# Fitting a minibinder around a methionine on a BRCT protein

A methionine sits on a helix of our target, a BRCT domain-containing protein from Bacteroidales, offering a flexible, greasy side chain in a neighborhood rich in lysines. Facing it is a helical minibinder of 74 residues.

Target sequence: MDDQPKTNNNYFNQPSEDVLEENEEHLSNYQITQNELENIDLIGKGIVITGNFSIEREEIKTFLMKIGGQIKSGITGKVDFVFAGEDCGWSKIQKINDLNQSKKANIRILNEADLNYLIKKYGI

Starting binder: PSKKELKKILVSTMETLQEIVDNIFPDEVEQEKREKRAGVKLSPAARARRKAIGKTITAILNIIFVITLDIINA

In silico complex, binder last:
Amino acid sequence: MDDQPKTNNNYFNQPSEDVLEENEEHLSNYQITQNELENIDLIGKGIVITGNFSIEREEIKTFLMKIGGQIKSGITGKVDFVFAGEDCGWSKIQKINDLNQSKKANIRILNEADLNYLIKKYGI
Amino acid sequence: PSKKELKKILVSTMETLQEIVDNIFPDEVEQEKREKRAGVKLSPAARARRKAIGKTITAILNIIFVITLDIINA
């Protein structure tokens, strides 16, 4: 039973833990599904890469640009996909939620497993 | 310069050029904000033309990227 009062009314507010829990929920809510990933269209789409990946950042950029993606320096309404690796900043996840909730963007989040799938699919 | 260095320069240059294009031809949300601040509103035809120009320049930049990358890899 995970329905608890602290999500509705939390008097001893725990900013760090509450922020981390909120960001985990946002990450889960916007994570690309396998079906979406299998049918993804990156041509002309805005992309941000953030967090740590085992693949060199420049190699990731070159791959995504070669298949038609547009690398953006920040998360804005022009972004369609965010590739979030390890230690992705919580402020980035909050920005994604803010834009999606206000309908200024419809951003989907991809992890390194999703990136590896795309690299394998495109055979580069 | 090495192939690796040339690719880094290419990617950085294309990213910078795209940022310039995005600033000149903002998305609909940013365009509406600018219009509200300025107290003017573009006609539907003018909005469509600006959107088409921005998309065309972006497509040209991608073509330049792919061709240049192929030359570097040759």
């Amino acid at each position: 039973m995970d329905d608890q009062p602290k999500t509705n009314n939390n008097y001893f507010n725990q900013p760090s833990e509450d922020v981390l829990e909120e960001n985990e929920e946002h990450l889960s809510n916007y994570q690309i599904t396998q079906n979406e990933l299998e049918n993804i269209d990156l041509i002309g789409k805005g992309i941000v890469i953030t967090g740590n990946f085992s693949i060199e950042r420049e190699e990731i950029k070159t791959f995504l640009m070669k298949i038609g993606g547009q690398i953006k320096s920040g998360i804005t309404g022009k972004v369609d996909f965010v590739f979030a690796g390890e230690d992705c900043g919580w402020s980035k996840i909050q920005k994604i939620n803010d834009l999606n909730q206000s309908k200024k963007a419809n951003i989907r989040i991809l992890n390194e497993a999703d990136l590896n799938y795309l690299i394998k699919k495109y055979g580069i | 310069p090495s192939k690796k260095e040339l690719k880094k320069i290419l990617v950085s240059t294309m990213e910078t050029l795209q940022e310039i294009v995005d600033n000149i031809f903002p998305d609909e949300v940013e365009q509406e904000k600018r219009e509200k601040r300025a107290g003017v509103k573009l006609s539907p035809a003018a909005r469509a033309r600006r959107k088409a120009i921005g998309k065309t320049i972006t497509a040209i930049l991608n073509i330049i990227f792919v061709i240049t990358l192929d030359i570097i890899n040759a």

At the outset, the binder's Val11, Met14 and Phe65 gather around that methionine, Met65. Binder Glu15 forms a salt bridge with target Lys61, and binder Asp22 pairs with target Lys72 and Lys78.

Each trial makes one or two replacements in the running best and is judged against it. Structures and outcomes alike are computed rather than measured, with binding changes reflecting how a prediction model rates each variant's interface.

## The helical face and the neighboring loop

What does F65Y do in the binder's third helix? Predicted affinity falls. Phe65 rests against the target's Thr62, Met65 and Lys66, whereas the tyrosine variant cannot be placed reliably. The added hydroxyl may be awkward to accommodate there.

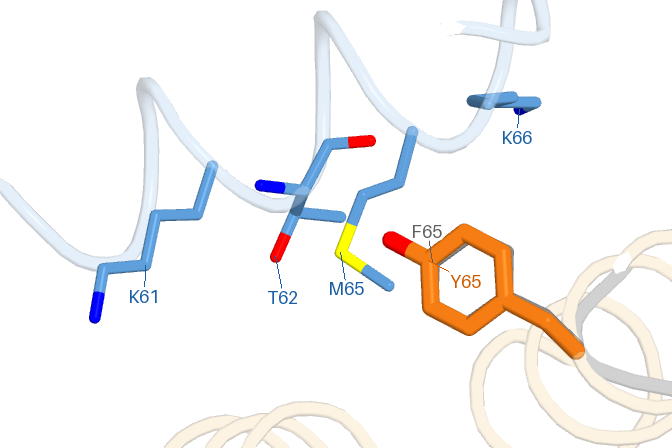
F65Y overlaid on the earlier pose, with the old side chain in gray, the new one in orange, and target Lys61, Thr62, Met65 and Lys66 in blue. In every panel, a dashed line is a polar contact in that particular model; the text counts only contacts that most of the models share.

How do V11W in the first helix and D27S in the following loop fare together? The pair is computed to be unfavorable. Binder Val11 lies against target Lys61 and Met65, and Asp27 against target Lys78, but the variant has no dependable pose. Tryptophan may be too bulky, though either replacement could be responsible.

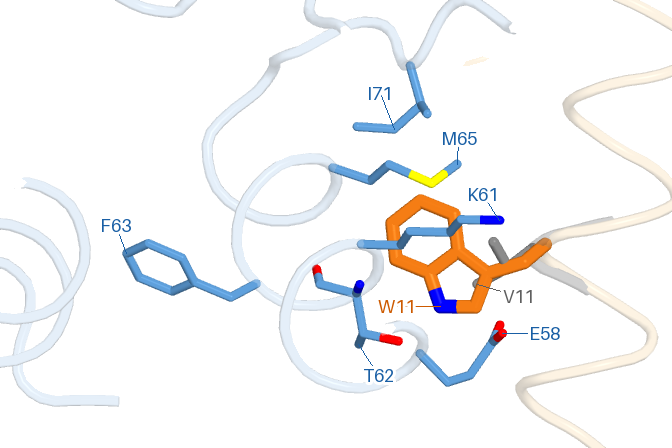
V11W overlaid on the earlier pose, near target Lys61, Thr62 and Met65.

What about D27L alone? Predicted binding is weaker, and the new contacts are uncertain. Leucine removes a negative charge beside target Lys78, which may explain why aspartate suits this loop better.

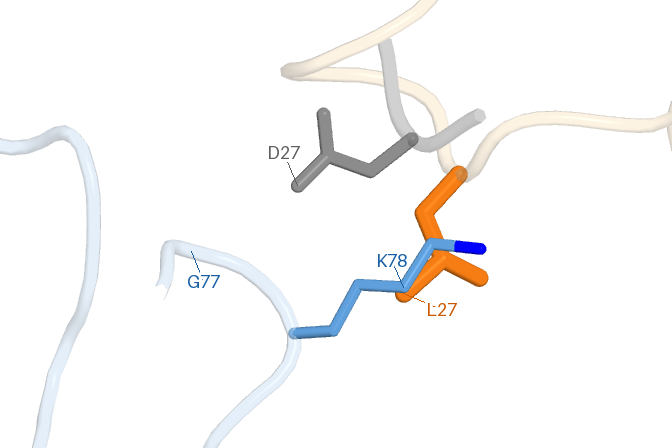
D27L overlaid on the earlier pose, beside target Gly77 and Lys78.

## The edges of the helical face

What happens with E19Q in the first helix and V66W in the third? Computed binding goes down. Binder Glu19 only grazes target Ser73, as Val66 does target Lys66, and the variant finds no convincing placement. Such light contacts do not explain the result.

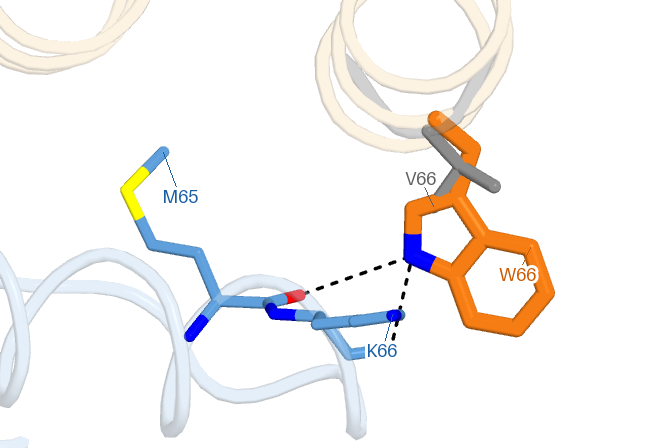
V66W beside target Met65 and Lys66.

How does the third helix take N62H? The modelled interface improves, and this becomes the running best. Binder Asn62 hydrogen-bonds to the backbone of target Met65; histidine bonds instead to the backbone of Lys66 and leans on Gly68. Its ring plausibly adds packing surface while still offering a polar partner. Elsewhere, binder Gln18 settles against target Gln70.

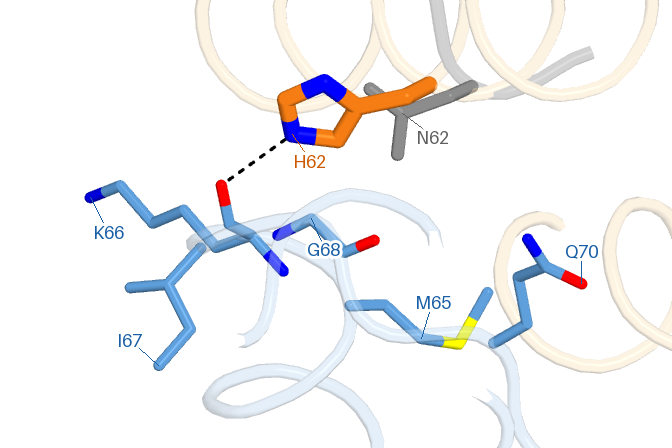
N62H with target Met65, Lys66, Ile67, Gly68 and Gln70.

## The first helix opposite target Lys61

What follows from combining V11H and E15D? Predicted affinity falls sharply. In the running best, binder Val11 nestles among target Lys61, Thr62 and Met65, while Glu15 touches target Ile71 and both packs and pairs with Lys61. The variant cannot be confidently positioned, and this trial cannot separate the added polarity at 11 from the shorter reach at 15.

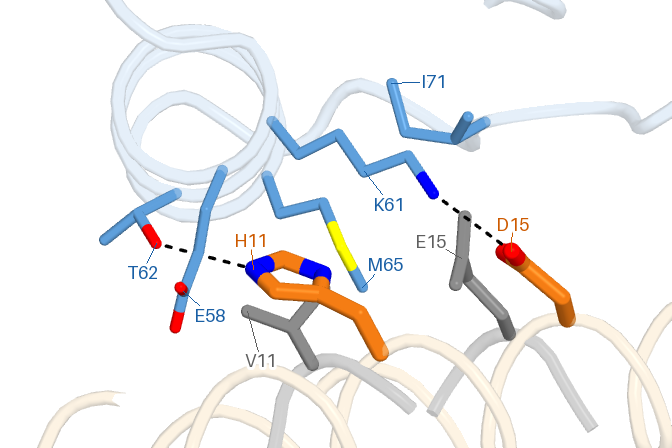
V11H and E15D among target Lys61, Thr62, Met65 and Ile71.

And E15D by itself? Predicted binding is much weaker, again without a reliable pose. Aspartate keeps the charge but is one methylene shorter, so charge alone is insufficient. Glutamate's length probably lets it meet target Lys61 while also lying against Ile71.

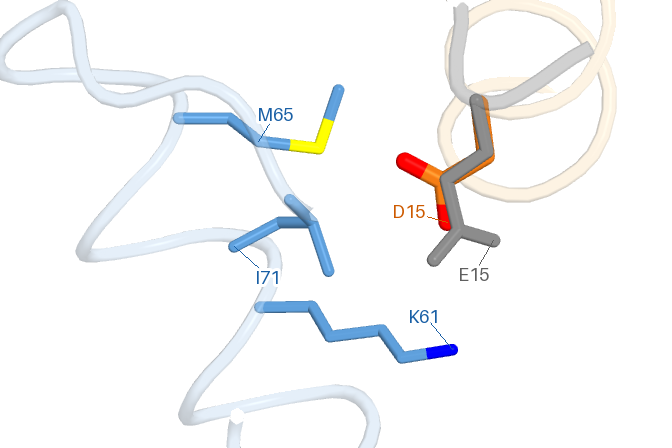
E15D near target Lys61, Met65 and Ile71.

## Around target Gln70

What comes of T58G and N73D, both in the third helix? Computed binding goes up substantially, and both replacements join N62H in the running best. Binder position 58 only brushes target Gln70 before and after, and position 73 has no consistent target partner in either form. Binder Asp22 gains packing against target Lys78, but the contacts do not explain so large a change, and neither replacement can be credited alone.

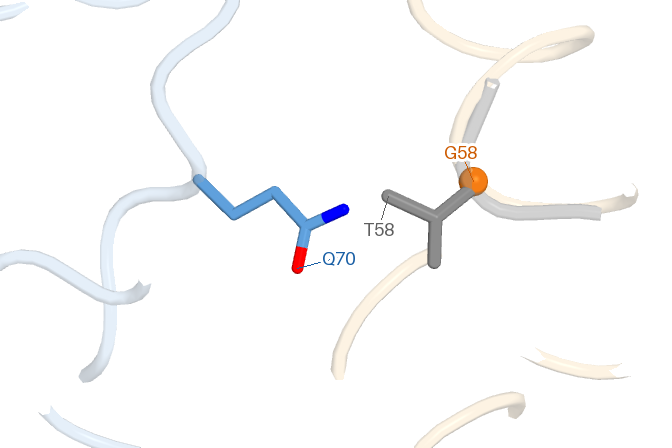
T58G beside target Gln70.

Where do Q18N in the first helix and V29E in the second lead? The modelled interface deteriorates. Shortening binder Gln18 to asparagine nearly removes its contact with target Gln70, while glutamate at 29 rests on target Lys104 as valine does. Lost reach at 18 is a plausible cause, although it is not isolated.

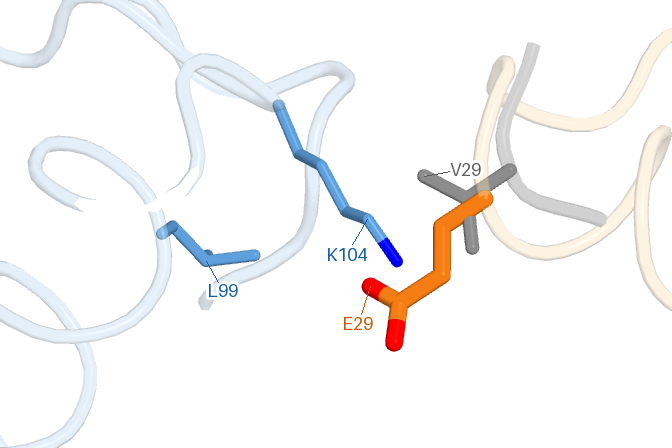
V29E near target Leu99 and Lys104.

## Along the target's lysines

What is the effect of E15L with D27S? The combination is computed to be strongly unfavorable. Leucine at 15 contacts target Met65 and Ile71 but gives up the Lys61 salt bridge. Binder Asp27 by now touches target Gly77 and hydrogen-bonds to its backbone; serine keeps only the contact with Lys78. These losses appear to outweigh the new packing, including that of binder Val66 on target Lys66.

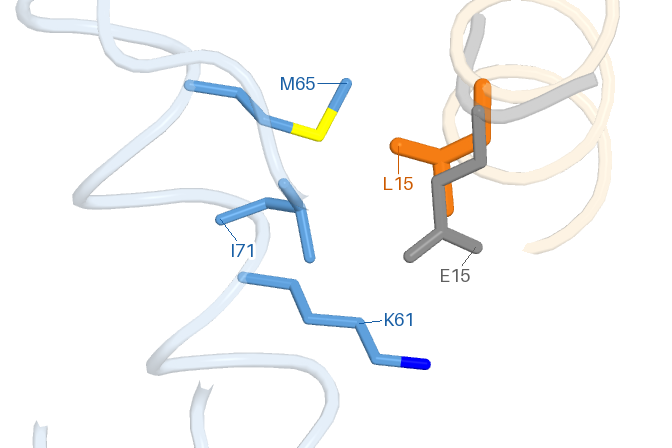
E15L with target Lys61, Met65 and Ile71.

How does F65Y behave in this background, paired with V29T? Predicted affinity falls steeply. Threonine at 29 mostly loses valine's contact with target Lys104. Tyrosine stays against target Met65 and Lys66 but trades packing on Thr62 for a hydrogen bond to its backbone. Binder Leu69 also loses target Thr62, and binder Asp22 shifts its packing from target Lys78 to Lys72. The new bond apparently cannot compensate.

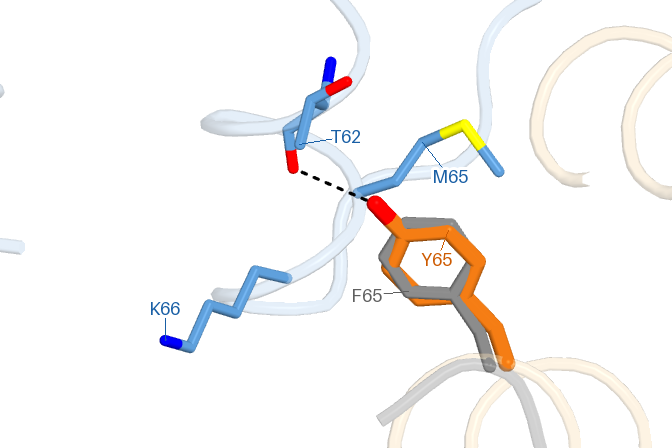
F65Y against target Thr62, Met65 and Lys66.

What if E15D comes with Q18H? Computed binding goes down a long way. Histidine at 18 keeps the contact with target Gln70. Aspartate at 15 retains the salt bridge to target Lys61, yet loses the packing on Lys61 and Ile71, which supports the idea that glutamate's length matters.

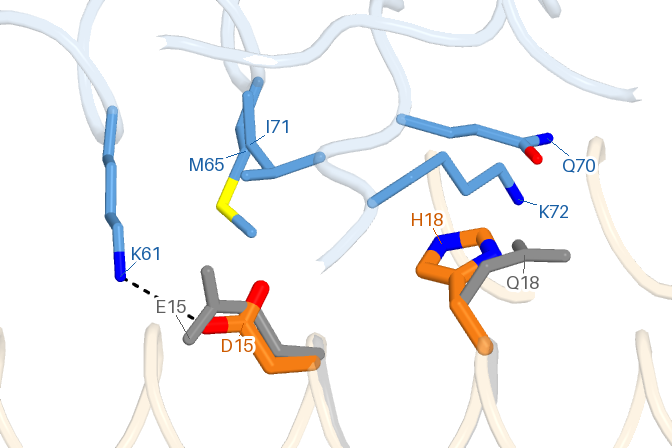
E15D and Q18H near target Lys61, Gln70 and Ile71.

Does F25Y in the binder's loop make a difference? Predicted binding is essentially unchanged, so the running best keeps phenylalanine. Both residues hydrogen-bond to target Lys78 through their own backbone, which a hydroxyl on the ring presumably leaves undisturbed.

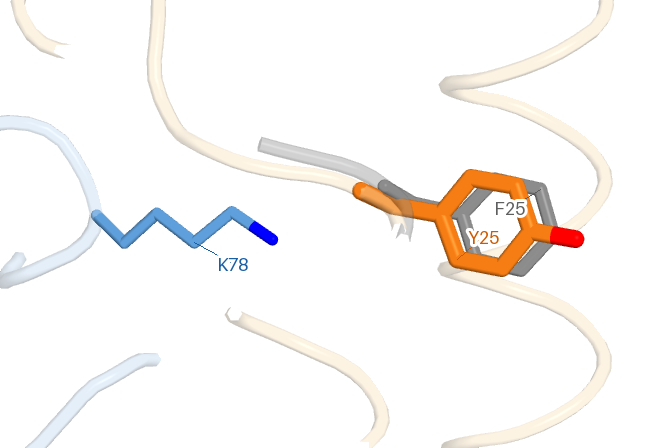
F25Y beside target Lys78.

## Around target Met65 and Gly68

What does V11D do to the first helix? The modelled interface deteriorates severely. Valine's fit against target Lys61, Thr62 and Met65 gives way to an uncertain pose. Despite the nearby lysine, stripping water from a carboxylate beside methionine is probably costly.

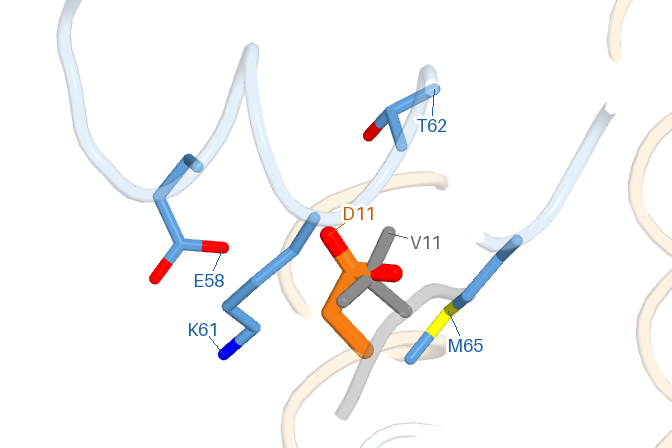
V11D among target Glu58, Lys61, Thr62 and Met65.

How does a charge reversal, E15R, play out? Predicted binding is weaker. Arginine lies against target Met65 and Ile71, but puts a positive charge near Lys61 in place of the salt bridge, and binder Asp22 stops packing on target Lys78. Repulsion likely contributes, while arginine's long chain may soften the loss.

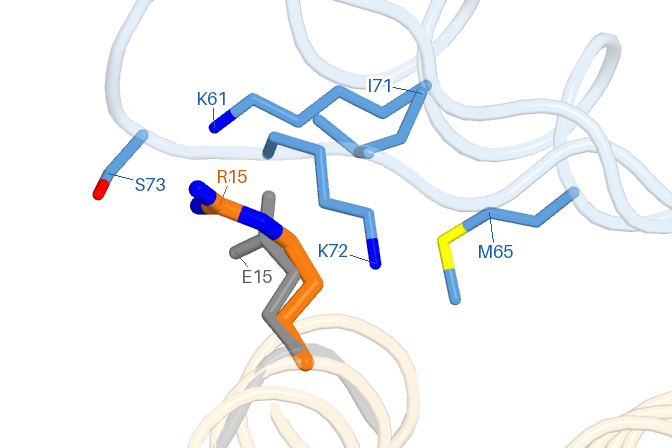
E15R near target Lys61, Met65, Ile71 and Lys72.

What about exchanging rings in the third helix with H62F? Predicted affinity falls markedly. In the running best, binder His62 hydrogen-bonds to the backbones of target Lys66 and Gly68. Phenylalanine still touches Gly68 but cannot make those bonds, and binder Phe65 and Leu69 lose their packing on target Thr62. Histidine's ring nitrogens therefore seem to help seat this helix.

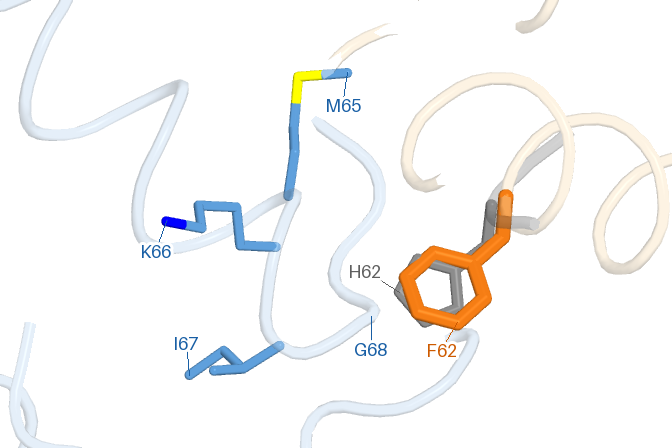
H62F with target Met65, Lys66, Ile67 and Gly68.

## The interface as a whole

The best design overall carries T58G, N62H and N73D, and its predicted binding is much stronger than the starting design's, with a confidently modelled interface.

Final binder: PSKKELKKILVSTMETLQEIVDNIFPDEVEQEKREKRAGVKLSPAARARRKAIGKTIGAILHIIFVITLDIIDA

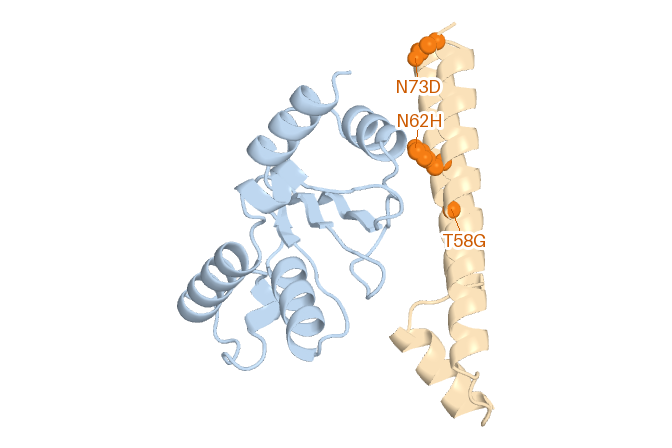
The final complex, with the target in pale blue, the binder in pale orange, and side chains that differ from the start as orange spheres.

The predictions favor a nonpolar center over target Met65: a compact valine at binder position 11 and phenylalanine at 65, flanked by Met14 and Leu69, which remain untested. Around it they favor well-fitted polar groups, namely glutamate at 15 for both charge and reach toward target Lys61, and histidine at 62 for hydrogen bonds to the target backbone.

Farther out, the preferred model keeps binder Asp22 and Asp27 near target Lys78, with binder Gln18 and Val29 adding packing, though of these only position 27 is tested alone. Binder Gly58 and Asp73 are favored as a pair for unclear reasons, and position 25 accepts phenylalanine or tyrosine. The predictions argue against an acid at 11, a shorter or positive side chain at 15, leucine at 27, a purely hydrocarbon ring at 62 and an added hydroxyl at 65.